# A Helical Minibinder for an Immunoglobulin V-Set Domain

A phenylalanine on one strand of the target, an immunoglobulin V-set domain-containing protein from Boreoeutheria, gathered side chains from both helices of an 81-residue minibinder. All structures and outcomes described here were computed predictions, untested by experiment.

Target sequence: MESLSAPSHRGLVPWQGLLLAASLLTFWSLPTTAQLTIESVPPNAAEGKDVLLRVHNLPGDLRGYTWYKGEIVDSNHKIVSYVIDTQKITPGPAYSDRETIYPNGSLLFQNVTLKDTGYYTLLATDKNFQSKPVTGQLHVYRE

Starting binder: QKKKEKKKEEIKKKAKEILKKRYKKRVKILKKTFEKALKDAKDDDKDEIKKTKKKALKSLKSEHEFMVEFMFAVVDDLFDQ

Predicted complex (target, then binder):
């Protein structure tokens, strides 16, 4: 899709585009989650309240989810995973007993703190073990 | 029983091997892509490329770990009812 990019000397093109393409080939093979998005409800939460990271545009062929704290998929920051077929929930190192995952992939945080502010990444997989990460944002403020 | 449990573990082992081959292939592709990017890059860009490579490899490994976990859960369900 380089569209015959008459090579740009300084644009965003050369190696950054290659890295993105390689990441898509190694990490994401189908657009099963291409349009999946995450919404924080409410968009800005007071400390002590509950916040839902709600998943939109969920493909019907997804079979499992895992949530990570941060902008990347990193097992050291796994919060929780859910396997739809078995309803099995598996907490990870970042699980704090305040999170609940739902069958549609949404993640509820109860009694949020300022430390919960940040990015959260959902990795969803289909029955063919193909997946794509999607990142959402949670903002907590002190009244 | 014992025969059922043995078959379950055999399927898990085979599936894990398949997933590992997929992971290794993806790691190889990723490393080749970053090797080319580093070769072509200006010196000012090399540190960012190396950081991106490290993040991508970590994420690929983490994805693989979840795929194995997911596969184990599915296989257990098929046998445990």
């Amino acid at each position: 899709m380089e569209s015959l990019s008459a090579p740009s000397h300084r644009g965003l093109v050369p190696w950054q585009g290659l890295l993105l393409a390689a990441s898509l080939l190694t990490f994401w093979s189908l657009p099963t989650t291409a349009q999946l998005t995450i919404e924080s409800v409410p968009p800005n939460a007071a400390e002590g309240k509950d916040v839902l990271l709600r998943v939109h545009n969920l493909p019907g062929d997804l079979r499992g989810y895992t949530w990570y704290k941060g902008e990347i998929v990193d097992s050291n920051h796994k919060i929780v995973s859910y396997v739809i077929d078995t309803q099995k929930i598996t907490p990870g190192p970042a699980y704090s007993d305040r999170e609940t995952i739902y069958p549609n992939g949404s993640l509820l945080f109860q009694n949020v703190t300022l430390k919960d502010t940040g990015y959260y990444t959902l990795l969803a997989t289909d029955k063919n073990f193909q997946s794509k990460p999607v990142t959402g944002q949670l903002h907590v403020y002190r009244e | 029983q014992k025969k059922k449990e043995k078959k379950k573990e055999e399927i898990k082992k085979k599936a894990k091997e398949i997933l590992k081959k997929r992971y290794k292939k993806r790691v190889k592709i990723l490393k080749k892509t970053f090797e080319k990017a580093l070769k072509d890059a200006k010196d000012d860009d090399k540190d960012e490329i190396k950081k991106t490579k490290k993040k991508a490899l970590k994420s690929l490994k983490s994805e693989h770990e979840f795929m194995v976990e997911f596969m184990f859960a599915v296989v257990d369900d098929l046998f445990d009812q």

That residue, target Phe129, met binder Leu19 and Arg22 from helix 1 and Met67, Phe70 and Met71 from helix 2. Helix 2 also ran along the target loop spanning Ile72 to Lys78. Each mutant was compared with the parent sequence, meaning the best design up to that point.

## The edges and the central strands

The predicted consequence of mutating binder Asp45 to Ala and Leu60 to Gln was greatly weakened binding. On helix 2, Asp45 had hydrogen-bonded to target Trp15 and rested against it, while Leu60 had grazed target Thr26 and Phe27. The mutant had no reliable bound structure, and the two effects could not be separated.

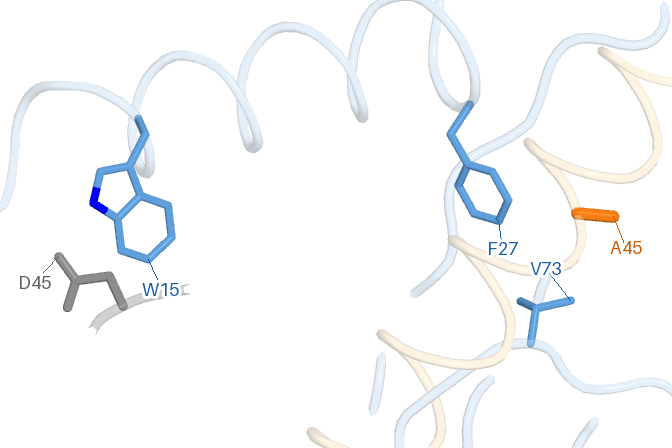
Asp45 to Ala overlaid on the parent pose, with the old side chain gray, the new one orange, and target Trp15, Phe27 and Val73 blue. Throughout, dashed lines are the polar contacts of just the one model drawn; the text goes by what most predictions agree on, which may be fewer bonds.

The computed verdict on Val74 to Thr was probably a large loss in affinity. Val74, late in helix 2, had only brushed target Val83, Asp85 and Thr86. Threonine keeps valine's shape but trades a methyl for a hydroxyl, and such light contacts did not explain why the mutant could not be placed with confidence.

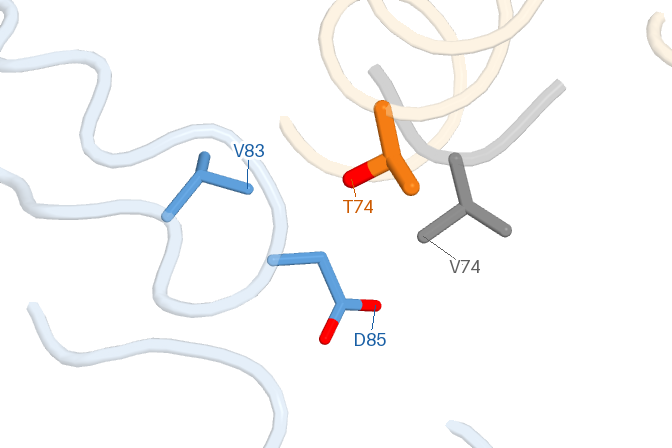
Val74 to Thr beside target Val83 and Asp85.

Predicted binding with Phe66 to Ala roughly held. The helix 2 ring had lain across target Gly64, Tyr65, Thr66, Ser81 and Thr125, whereas alanine skimmed Tyr68, Val73 and Leu123. The binder shifted, losing some packing on target Phe129 and Asp74, but its Arg22 bonded to the backbone of target Asn128 and its Glu63 reached target Val73 and Pro133, perhaps in compensation. The parent sequence was retained.

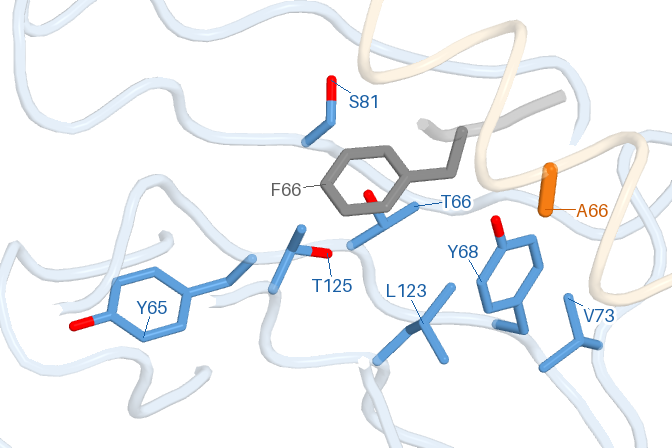
Phe66 to Ala among target Tyr65, Thr66, Ser81 and Thr125.

## Contacts along both helices

Following Arg26 to Asn and Leu30 to His, the binder was expected to bind far less tightly. On helix 1, Arg26 had lain against target Thr26 and hydrogen-bonded to its backbone, while Leu30 touched it lightly. No dependable pose emerged. Asparagine may have been too short for that bond, although the more polar histidine could also have contributed.

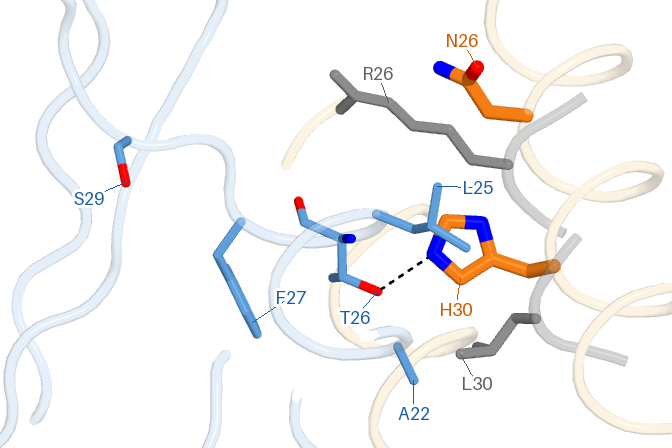
Arg26 to Asn and Leu30 to His near target Leu25, Thr26 and Phe27.

Next to the parent sequence, the mutant carrying Glu65 to Val and Asp77 to Glu was predicted to bind far worse. Binder Glu65 had hydrogen-bonded to target Ser75, which valine's side chain cannot do, and Asp77 had packed against target Thr86. The lost bond was a plausible cause, but the mutant's placement was uncertain.

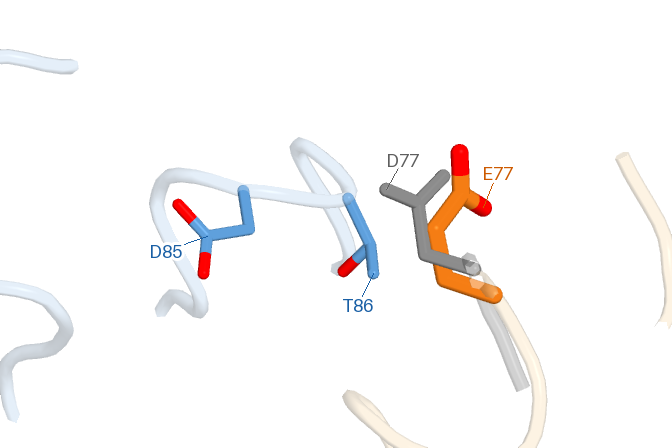
Asp77 to Glu beside target Asp85 and Thr86.

The modelled consequence of Arg22 to Trp with Ile49 to Val was much weaker binding. Binder Arg22 had both packed against target Phe129 and bonded to its backbone, while Ile49 had contacted target Trp15 and Leu19. A rigid indole and a shortened hydrophobic side chain might each have disturbed these contacts, but no trustworthy complex was obtained.

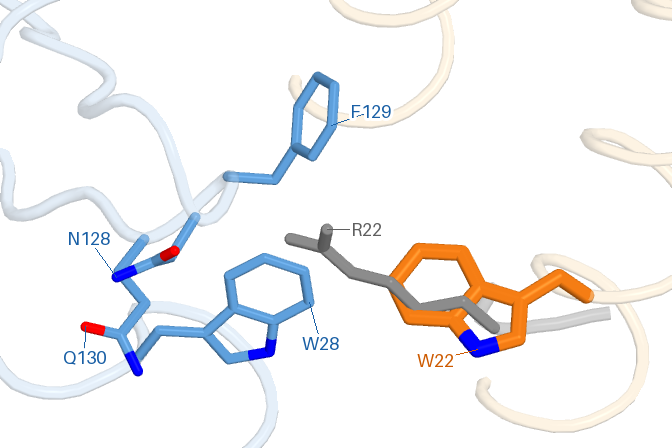
Arg22 to Trp near target Trp28, Asn128, Phe129 and Gln130.

## Helix 2 across the strands and loop

The prediction for Asp45 to Asn with Phe70 to Ile was probably a gain in affinity. Asn45 gave up the contact with target Trp15, while Ile70 kept the ring's partners, target Arg63, Val83, Thr125 and Phe129. Binder Arg22 also gained a bond to the backbone of target Asn128. A compact, branched side chain may have fitted the strands better, though neither mutation was tested alone. Both entered the parent sequence.

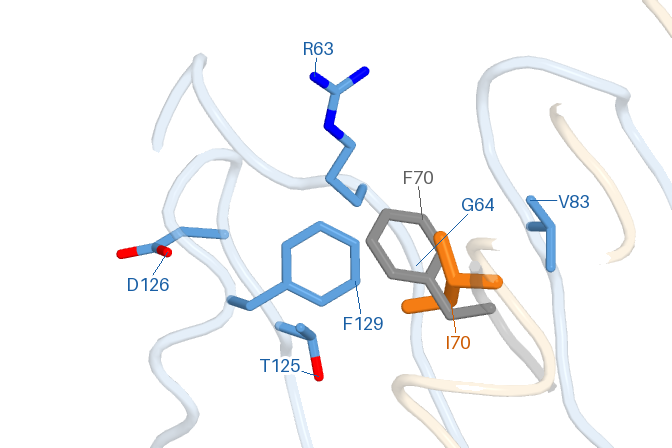
Phe70 to Ile against target Arg63, Val83, Thr125 and Phe129.

Computed binding with Lys58 to Glu and Ala73 to Asp worsened. Binder Lys58 had formed a salt bridge with target Asp74, and glutamate instead brought two negative charges together. Asp73 kept alanine's contact with target Val83 and added a salt bridge to Lys88, which apparently did not offset the repulsion.

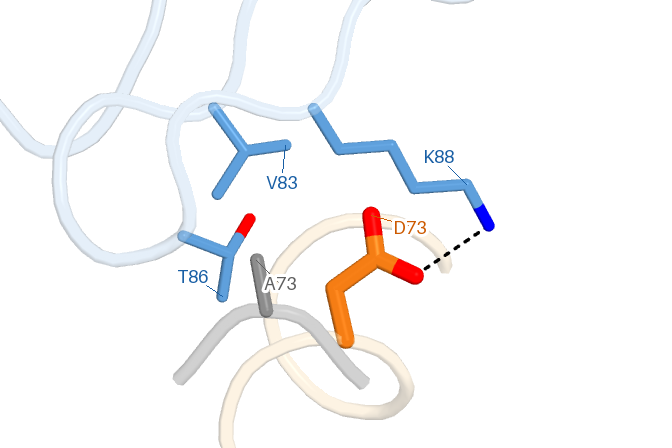
Ala73 to Asp near target Val83, Thr86 and Lys88.

Following Phe66 to Met, the binder was predicted to bind much less tightly. Methionine still met target Thr66, Ser81 and Leu123 but left Gly64, Tyr65 and Thr125. Binder Ser62 also lost a hydrogen bond to target Ser75, and Ile70 parted from target Arg63. The flexible chain seemed a poor substitute for a flat ring, although the tolerated alanine argued against lost coverage as the whole explanation.

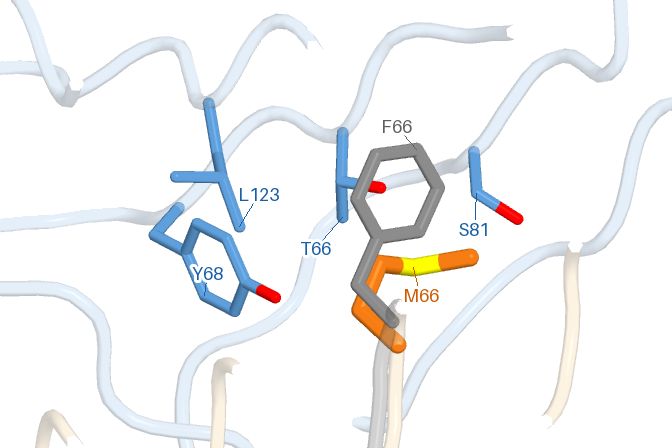
Phe66 to Met near target Thr66, Ser81 and Leu123, with the parent overlaid on the new pose.

Compared with the parent sequence, the mutant combining Phe66 to Tyr and Asp77 to Leu was modelled to bind far worse. It adopted a different pose. Tyr66 left the strands for target Trp28, Ile72 and Val73, bonding to the Val73 backbone, while Leu77 moved from target Thr86 to Gly64, Val83 and Thr125. Either the added hydroxyl or the new hydrophobic surface could have driven the rearrangement.

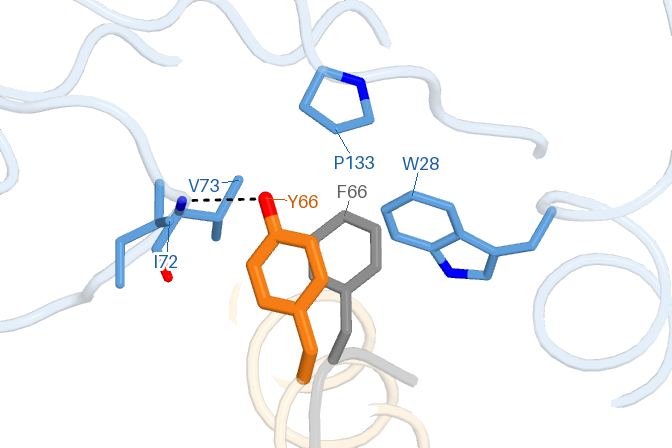
Phe66 to Tyr near target Trp28, Ile72 and Val73, with the parent overlaid on the new pose.

The expected consequence of Ser62 to His was sharply weakened binding. This binder serine had nestled against target Val73, Asp74 and Ser75, hydrogen-bonding to both the backbone and side chain of Ser75. An imidazole ring was probably too bulky for so close an approach, and no convincing pose was found.

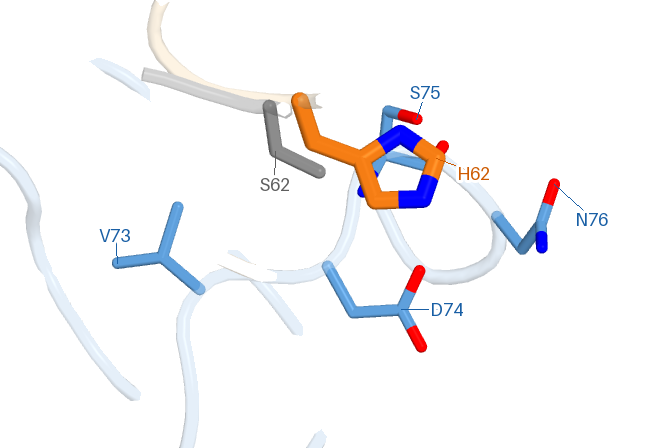
Ser62 to His overlaid on the parent pose beside target Val73, Asp74 and Ser75.

## Around target Phe129 and the target's helical segment

The computed reading of Met67 to Leu was probably a gain in affinity. Both side chains packed against target Phe129, while binder Arg22 lost its bond to target Asn128 and Phe66 its contact with target Leu123. The contacts did not explain the gain, though leucine's lower flexibility may have helped. Leu67 was carried forward.

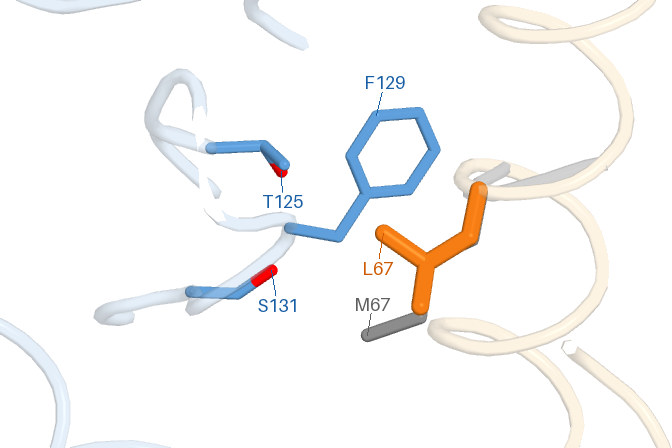
Met67 to Leu near target Thr125, Phe129 and Ser131, with the parent overlaid on the new pose.

Predicted binding with Thr33 to Val and Phe66 to Leu worsened greatly. Thr33 on helix 1 had touched target Leu20, and Phe66 had covered the strands around target Tyr65. Valine removed a hydroxyl and leucine an aromatic face, but without a reliable pose or single mutants, neither could be blamed alone.

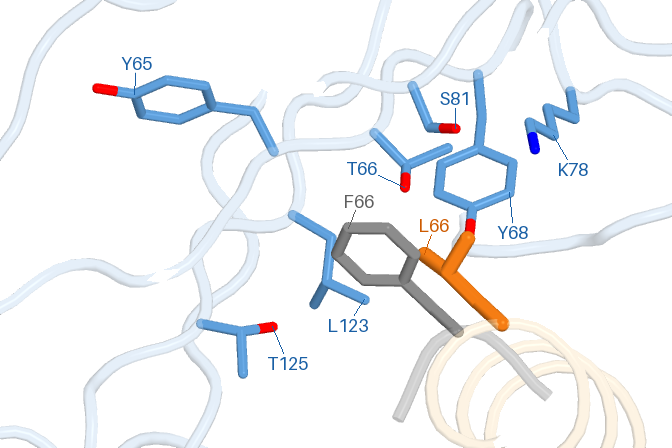
Phe66 to Leu overlaid on the parent pose near target Tyr65, Thr66, Ser81 and Thr125.

Following Glu63 to Gln and Leu67 to Thr, the binder was expected to bind less tightly. Gln63 stayed against target Leu123 and Ser131 but exchanged the Ser131 hydrogen bond for one to the backbone of target Thr26. Thr67 still met target Phe129, presumably with less hydrophobic surface. Binder Ser59 also lost its hold on target Val73, and new packing elsewhere apparently failed to compensate.

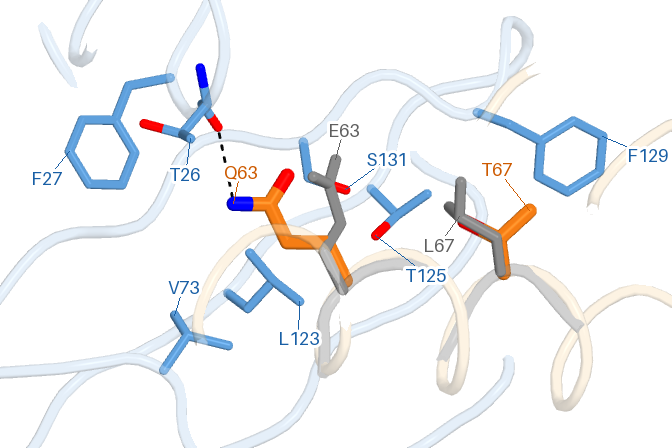
Glu63 to Gln and Leu67 to Thr near target Thr26, Leu123, Phe129 and Ser131.

Next to the parent sequence, the mutant with Arg22 to Ser and Thr33 to Ile was predicted to bind worse. Binder Arg22 had packed against target Phe129 and bonded to its backbone and to Gln130, whereas the short serine made no lasting contact. Ile33 met target Leu18 and Leu25 in place of Leu20. Losing arginine's reach may have outweighed this hydrophobic packing.

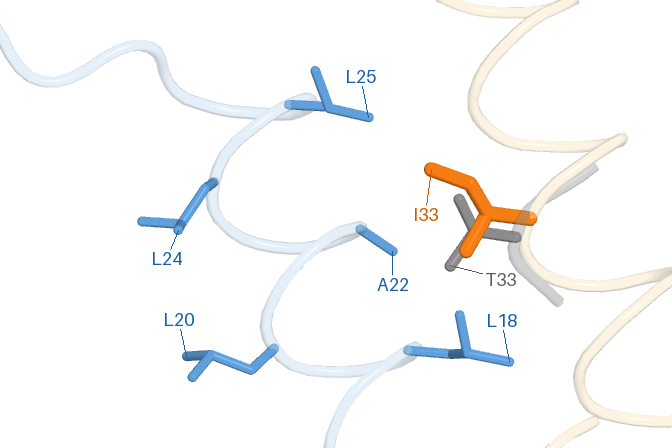
Thr33 to Ile among target Leu18, Leu20 and Leu25.

## The flanks of the central patch

The computed consequence of Glu69 to Met was severely weakened binding. Binder Glu69 had made a salt bridge with target Lys78 and a hydrogen bond with Ser81, and the mutant had no well-defined placement. Methionine offered similar length without the carboxylate, suggesting that the polar interactions were what mattered.

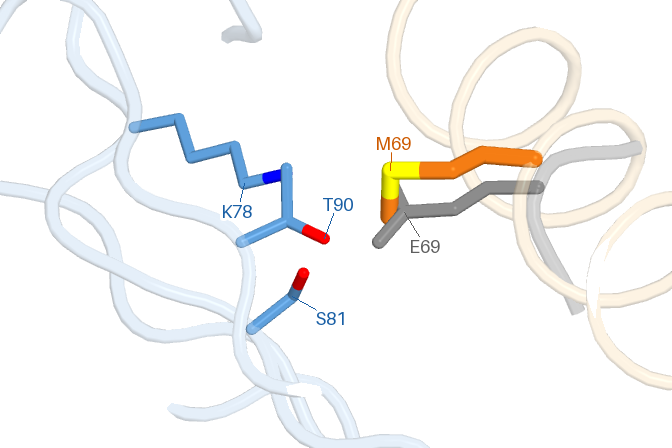
Glu69 to Met overlaid on the parent pose near target Lys78, Ser81 and Thr90.

The prediction for Ala73 to Tyr was probably a large loss in affinity. Alanine had sat against target Val83, likely leaving little room for a ring. The binder shifted, with Tyr73 only grazing target Val73 and Ser75. Binder Arg22 lost its grip on target Phe129, which met binder Ile11 and Ala15 instead.

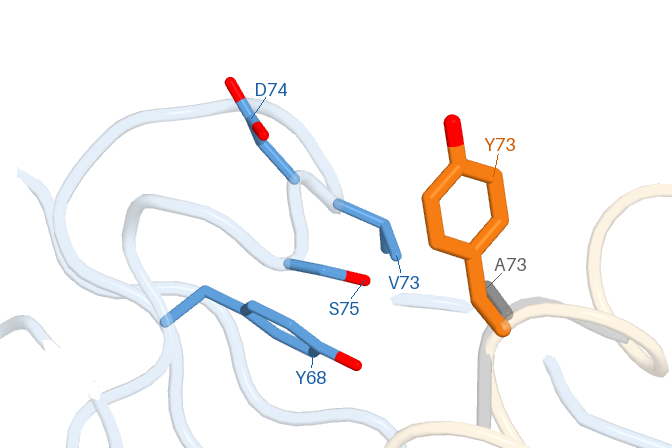
Ala73 to Tyr near target Tyr68, Val73 and Ser75, with the parent overlaid on the new pose.

Modelled binding with Lys42 to Ser and Ser59 to Val worsened sharply. Position 42, in the binder's loop, made no persistent contact in either form. Val59 still lay against target Val73 but lacked the hydroxyl to bond to its backbone, and binder Leu19 and Arg22 lost their packing on target Phe129. The missing bond was the likelier cause, though it was not isolated.

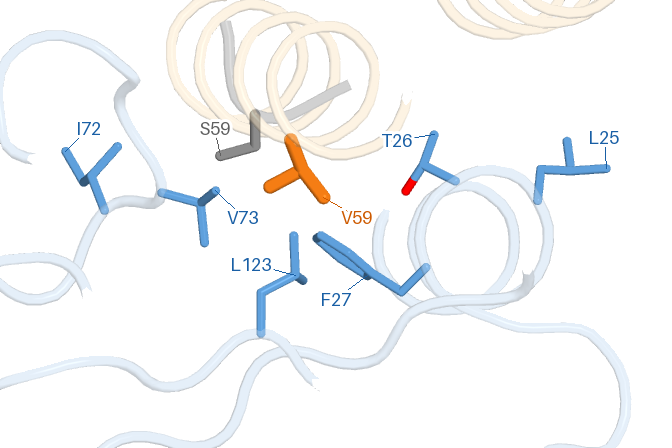
Ser59 to Val near target Phe27, Ile72 and Val73.

Following Ala15 to Lys and Val74 to Thr, the binder was predicted to bind more tightly. Position 15 on helix 1 had no stable target contact before or after. Thr74 brushed target Arg63 and Thr86 where valine had brushed Asp85 and Thr86, and binder Glu69 gained a hydrogen bond to target Thr90. Because Val74 to Thr alone had fared badly in the starting binder, Lys15 or the intervening mutations presumably mattered, in ways the contacts left unclear. Both mutations were kept.

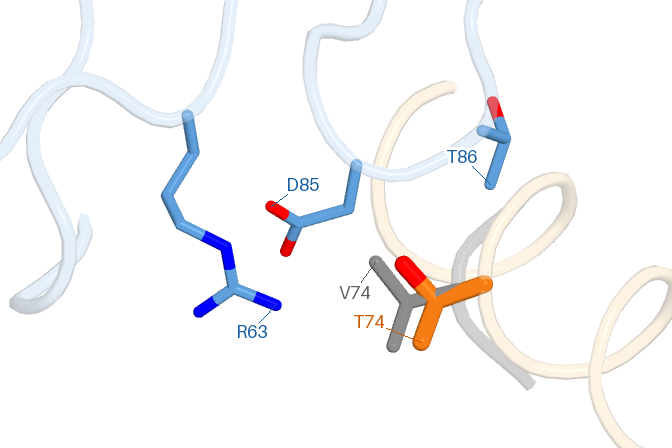
Val74 to Thr near target Arg63, Asp85 and Thr86.

## The whole interface

The best design combined Ala15 to Lys, Asp45 to Asn, Met67 to Leu, Phe70 to Ile and Val74 to Thr, and was predicted to bind far better than the starting binder.

Final binder: QKKKEKKKEEIKKKKKEILKKRYKKRVKILKKTFEKALKDAKDDNKDEIKKTKKKALKSLKSEHEFLVEIMFATVDDLFDQ

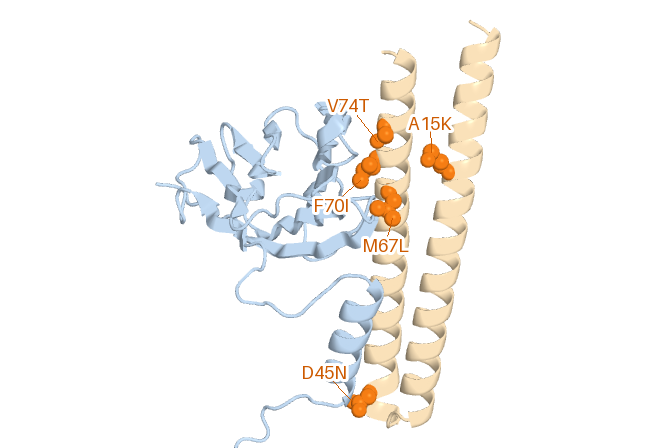
The final complex, with the target pale blue, the binder pale orange and the mutated side chains as orange spheres.

Around target Phe129, the predictions favored aliphatic side chains at binder positions 67 and 70, alongside Leu19 and a long hydrogen-bond donor, Arg22. Along the target loop, they favored small hydroxyl-bearing residues, binder Ser59 and Ser62, and complementary charges, with Lys58 facing target Asp74 and Glu69 facing target Lys78. Binder Glu63 and Glu65 supplied further hydrogen bonds. Phe66 covered the central strands, and of its replacements only alanine kept pace, in a shifted pose.

The predictions disfavored bulky rings at binder positions 62 and 73, methionine at 66 and loss of the carboxylate at 69. Less directly, the paired mutations argued against a negative charge at 58 and against removing the hydrogen bonds that binder Arg22, Arg26 and Ser59 made to the target's backbone.